Side chains at the interface of a minibinder and a HemY protein

An arginine sits on a helix of the target, sharing a binding site with glutamates and a stretch of leucine and valine. Its charged tip can pair with an acid, while its long stem offers a surface to lean on. The target is a HemY N-terminal domain-containing protein from Enterobacteriaceae, and its partner here is an 82-residue minibinder with three helices. Every structure and binding outcome below is computed, not measured.

The target sequence: MRALVARKQTEQALLKLAEGDYQQVEKLMAKNADHAEQPVVNYLLAAEAAQQRGDEARANQHLERAAELAGNDTIPVEITRVRLQLARNENHAARHGVDKLLEVTPRHPEVLRLAEQAYIRTGAWSSLLDIIPSMAKAHVGDEEHRAMLEQQAWIGLMDQARADNGSEGLRNSGLVEKPKPENASSGGLAGGNGGTSY

The starting binder: SSDDDLGDYSPEDKEEDREFYAVFDDIKRLLDEAAEEVKAEQGTEDPDNDDVLAIFYKTVSEMGLSDPQKDKYAFIGSLIIS

In silico complex, binder last:
Amino acid sequence: MRALVARKQTEQALLKLAEGDYQQVEKLMAKNADHAEQPVVNYLLAAEAAQQRGDEARANQHLERAAELAGNDTIPVEITRVRLQLARNENHAARHGVDKLLEVTPRHPEVLRLAEQAYIRTGAWSSLLDIIPSMAKAHVGDEEHRAMLEQQAWIGLMDQARADNGSEGLRNSGLVEKPKPENASSGGLAGGNGGTSY
Amino acid sequence: SSDDDLGDYSPEDKEEDREFYAVFDDIKRLLDEAAEEVKAEQGTEDPDNDDVLAIFYKTVSEMGLSDPQKDKYAFIGSLIIS
């Protein structure tokens, strides 16, 4: 009796989450969590719903209840934590979270989706390039999207290399100078090769 | 608040159950189909959840959903599969 009622309420809350009724999702998930077959999932959904309502304190409460119940099965909890961090624009914390998750579950499609976001927001372009083959295998984005990400990452690396050109330490550490336009040196007074020190 | 809302079998719950099951039945069916595909491809009866989710993500990507709807479907699927 109670397990059947809890299952219906969990499914009802998942529907309302898909429809964006976050107040009802949190109410149903938190009220029913102790009787659910998967109480960790209920608290994770409640955390998402509270965050979507802007109630950060309640989202953290629900997340910590899920963590207590999950024990060593931490992956769903840490995925949800990263989602909350991204929603709060805590991008470096989110990046740390996806780095950790990729160490233990490098092919997880949801982790790869979150890593894309975190790496873009933090300018972690090498890390973004590193996950693109896994994203392809996991069908995260289509081929055009992944090609665009690769271009964005290379542009970001080039911009970071230019920003670092005044630092001699980085210059002698194996940075690629492929953007240096030696073939335009005659026309580009930037090619005043000796005159523009890198 | 009202304790008669705590999982009681109200008339409103009965109406919502029909709509509710259609959406989650769809997600559950897609996950089951993805699991069967992985089983067939790998010759296993115990498919890796990451491989199942990858097939599920491919299916969701092909459904013509908006980006926010794809995010919700992907997250919900990842939670259901455990």

Each design makes one or more swaps in the best binder so far, called the incumbent.

L79->V against the starting binder gives a large predicted advantage to the start. On helix 3, binder L79 rests against target V41 and L45. With valine, the model finds no reliable placement for the binder. Valine is also hydrophobic but shorter, so it may fail to reach this patch. Leucine stays.

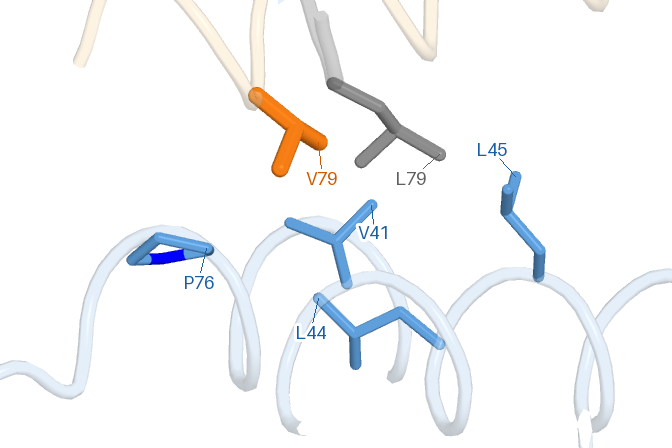
L79->V beside target V41, L44, L45 and P76, with the old side chain gray, the new one orange and target residues blue. Each close-up shows one of several predicted models, with close polar atoms joined by dashes; only those that persist from model to model count as bonds in the text.

Following A74->Y, predicted binding is greatly enhanced. The alanine on helix 3 only grazes target E110 and R113, whereas tyrosine lies against R113. Aromatic rings pair well with arginine, which plausibly outweighs binder D50 losing its hydrogen bond to target T105 and its contact with H108. This design becomes the incumbent.

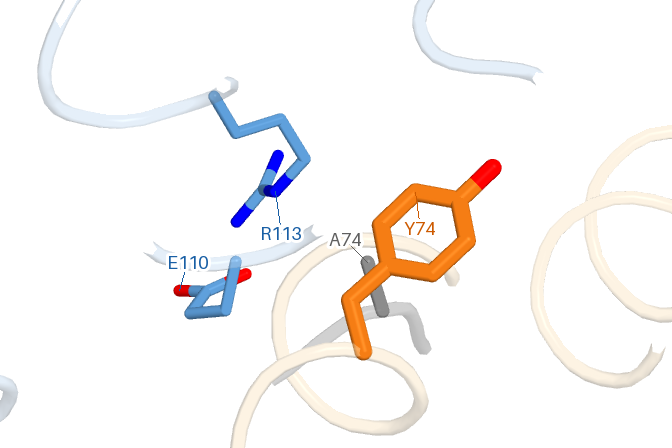
A74->Y with target E110 and R113.

D17->L + Y57->F is predicted to enhance affinity. On helix 1, the aspartate touches target L28, while leucine only brushes L28, M29 and N32. On helix 2, phenylalanine gives up the tyrosine's hydrogen bonding to target E110, stays against P109 and E110, and adds V140. Less polar side chains may suit these partly greasy surroundings, but neither swap is tested alone. Both carry forward.

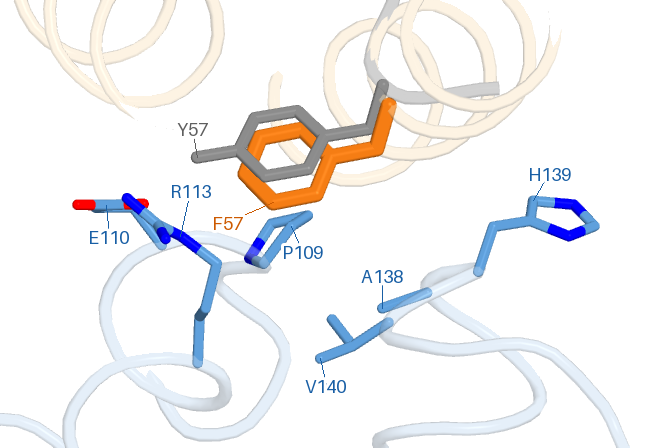
Y57->F with target P109, E110, R113 and V140.

F75->Y against the incumbent is a predicted tie. Either ring on helix 3 nestles among target L45, E48, I79, T80 and R83, the arginine of the opening. Tyrosine adds a hydrogen bond to T80, which may merely repay the cost of taking its hydroxyl out of water. Phenylalanine stays.

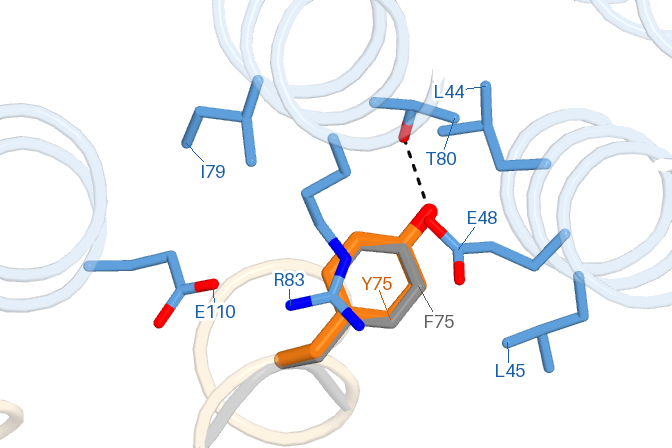
F75->Y among target L45, E48, I79, T80 and R83.

Following Q69->W + L79->S, modeled binding is reduced. Both swaps lie on helix 3. Position 69 trades contact with target L14 for A18. Binder L79 now reaches target V41, L44 and P76, of which serine keeps only V41. A small polar residue probably covers this patch poorly, in line with the valine result, though tryptophan may also play a part. Neither swap is kept.

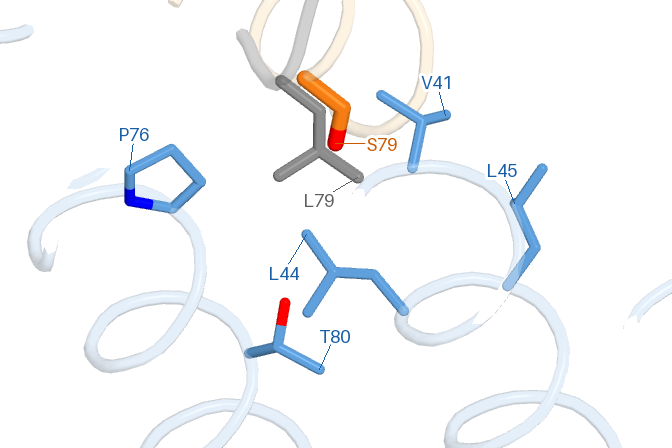
L79->S with target V41, L44, L45 and P76.

Y73->I is predicted to be affinity-neutral. Both side chains on helix 3 lean on target L14, suggesting that this contact does not need a ring. Elsewhere, binder M63 meets target R7 and binder D71 gains a backbone hydrogen bond to target R113, without evident benefit. The incumbent stands.

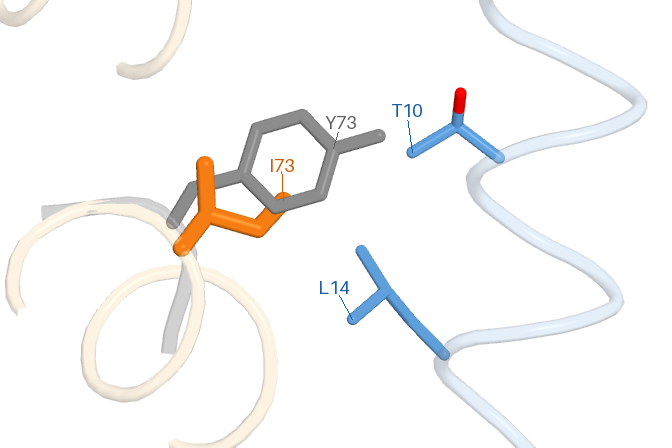
Y73->I beside target T10 and L14.

D13->E and the incumbent come out level in computed binding. On helix 1, glutamate preserves the salt bridge to target K27 and the contact with L28, but drops the hydrogen bond to Q24. That bond seems to matter little. Aspartate is retained.

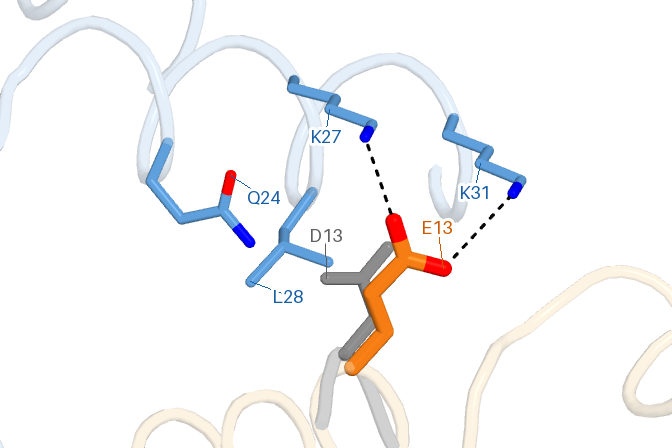
D13->E with target Q24, K27, L28 and K31.

After D50->W + F75->V, predicted binding falls. Tryptophan on helix 2 keeps the aspartate's contact with target R107 and adds H108. Valine, however, touches only target R83, leaving the L45, E48, I79 and T80 surface that the ring covers. The binder shifts, bringing its D71 near the like-charged target E110 and its S82 into a hydrogen bond with target H108. The missing ring is a likely cause, though the pairing prevents certainty. Both swaps are dropped.

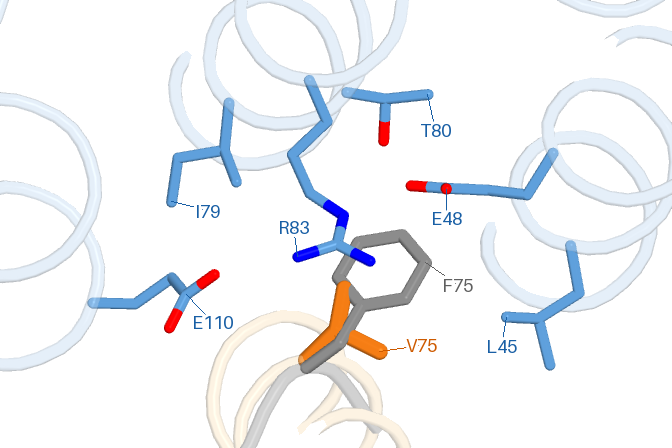
F75->V among target L45, E48, I79, T80 and R83.

K72->R + F75->L is predicted to reduce affinity sharply. On helix 3, binder K72 lies along target L17 and A18 and forms a salt bridge with E48, despite the positive R83 nearby. Arginine keeps the charge but only skims target A18 and Y22. Leucine at 75 holds target E48 and R83 while losing L45, I79 and T80, and the binder moves. Shape appears to matter at one or both positions, and the incumbent stays.

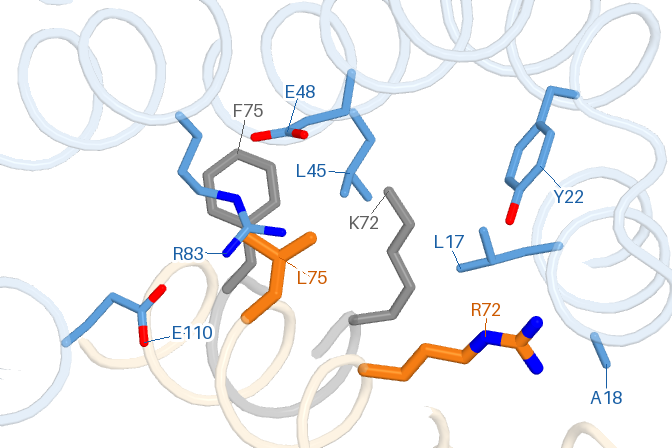
K72->R + F75->L with target L17, A18, Y22, L45, E48 and R83.

K70->D against the incumbent leaves the incumbent far ahead in predicted binding. The lysine on helix 3 rests on target Y198 and hydrogen-bonds to its backbone. Aspartate makes no lasting contact, perhaps because it is short and its side chain cannot donate that bond. As the binder shifts, its F20 meets target A18, but its L79 leaves target L44 and P76. Lysine remains.

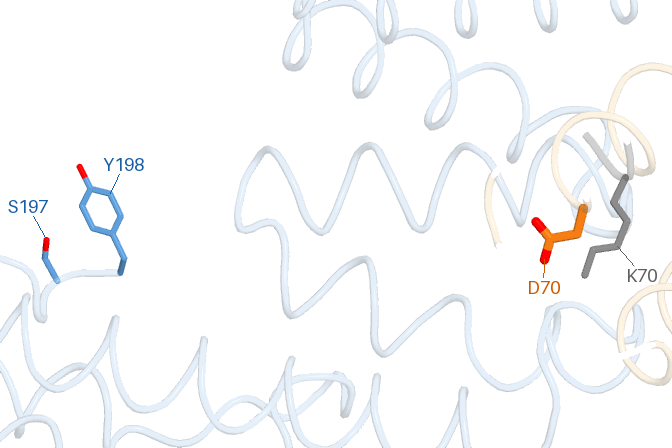
K70->D near target S197 and Y198.

Following D13->L + Y73->T, modeled binding is essentially unaltered. Leucine gives up the hydrogen bond to target Q24, the salt bridge to K27 and the contact with L28, while threonine scarcely reaches target L14. Binder D71 again gains a backbone hydrogen bond to target R113. Both swapped positions look tolerant, but neither change carries forward.

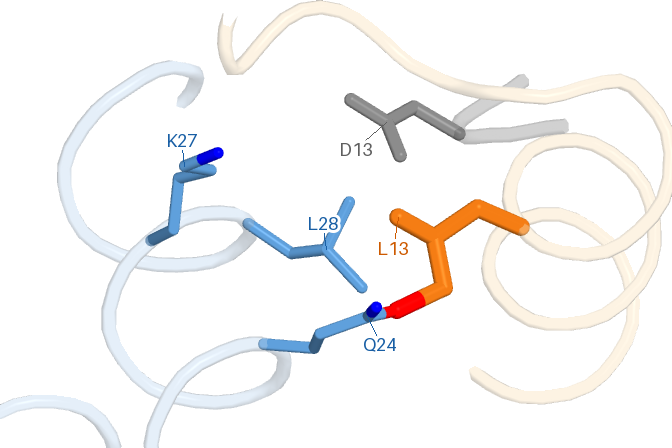
D13->L with target Q24, K27 and L28.

D8->E comes out affinity-neutral in the prediction. The aspartate, in a binder loop, makes a backbone hydrogen bond to target K31, while glutamate has no persistent contact. This suggests that the bond contributes little. The incumbent is unchanged.

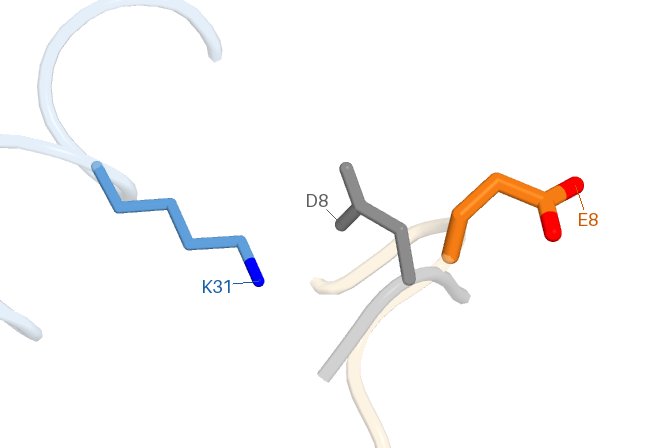
D8->E beside target K31.

F20->I against the incumbent gives the predicted advantage to the variant. In the incumbent, this helix 1 ring touches target L17, V25, L28 and M29. Isoleucine keeps only L17 and M29, while binder K72 gains a hydrogen bond to target Q52. A smaller side chain may let the helices settle more comfortably, though the local contacts alone do not explain the gain. This design takes over.

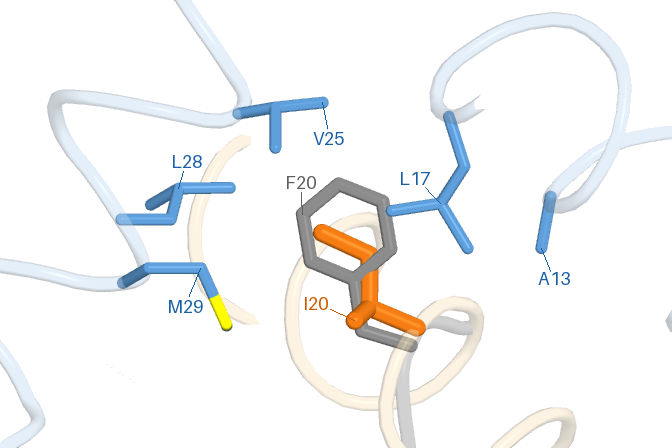
F20->I among target A13, L17, V25, L28 and M29.

Following F57->R + D71->W, predicted binding is greatly reduced. In the incumbent, binder F57 covers target P109, E110 and V140, and binder D71 on helix 3 forms salt bridges with target R83 and R113, although it also lies near the acidic E48. The variant cannot be placed with confidence, so its contacts are unknown. Losing either the ring or the charge pairing could be responsible. Neither swap survives.

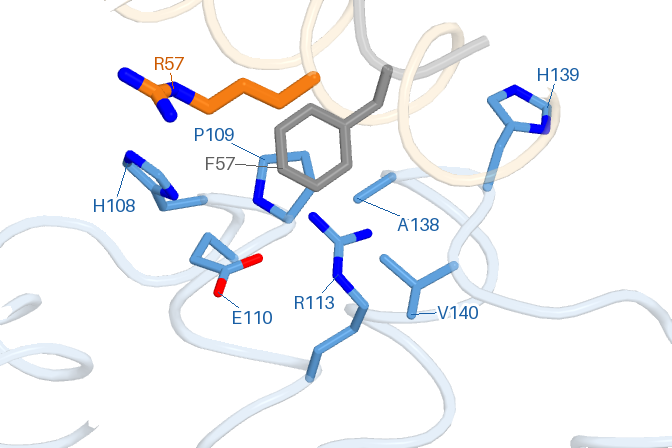
F57->R with target P109, E110, R113 and V140.

D50->K + A54->L is predicted to be strongly affinity-reducing. On helix 2, lysine loses the aspartate's contact with target R107 and hardly reaches T105. Leucine keeps the alanine's contact with target A138 and adds P109. The binder shifts, gaining contacts with target L14, L15 and H108, but its Y9 lets go of target K31 and N32 and its D13 loses the bond to target Q24. Repulsion from R107 or crowding by leucine could explain the movement. The incumbent holds.

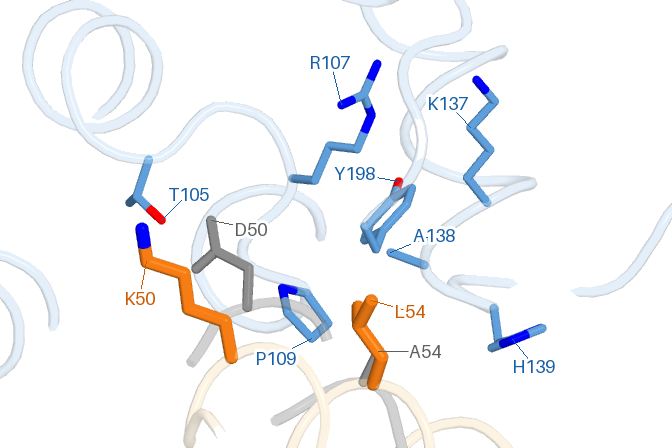
D50->K + A54->L with target T105, R107, P109 and A138.

The best design overall carries D17->L + F20->I + Y57->F + A74->Y, and its predicted binding is far better than that of the start.

Its sequence: SSDDDLGDYSPEDKEELREIYAVFDDIKRLLDEAAEEVKAEQGTEDPDNDDVLAIFFKTVSEMGLSDPQKDKYYFIGSLIIS

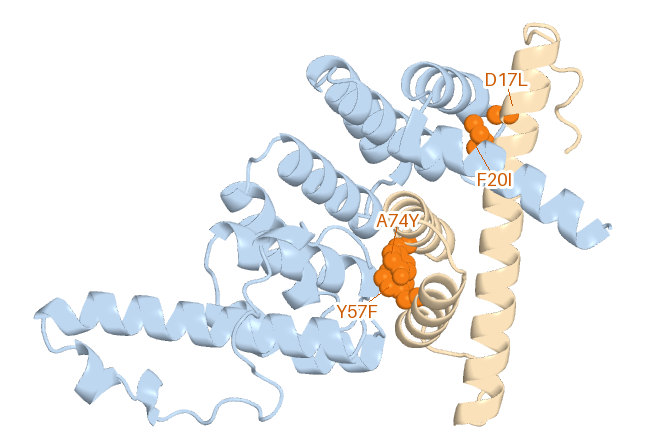
The whole final complex, with the target pale blue, the binder pale orange and side chains that differ from the start as orange spheres.

The predictions favor an interface centered on binder helix 3. That means a leucine at 79 for target V41, L44 and P76, an aromatic ring at 75 beside target R83, and a tyrosine at 74 against target R113. They also favor keeping lysine at 70 for target Y198. Binder D71 and K72 supply complementary charges, although the evidence for keeping them comes only from paired swaps.

On the other helices, the predictions prefer isoleucine to phenylalanine at 20, and favor leucine at 17 together with phenylalanine at 57. Binder positions 8, 13 and 73 tolerate the swaps tried. The changes to avoid are a shorter side chain at 79 and an acid at 70. Paired swaps also caution against removing the ring at 75 or 57, and against combining a positive charge at 50 with extra bulk at 54.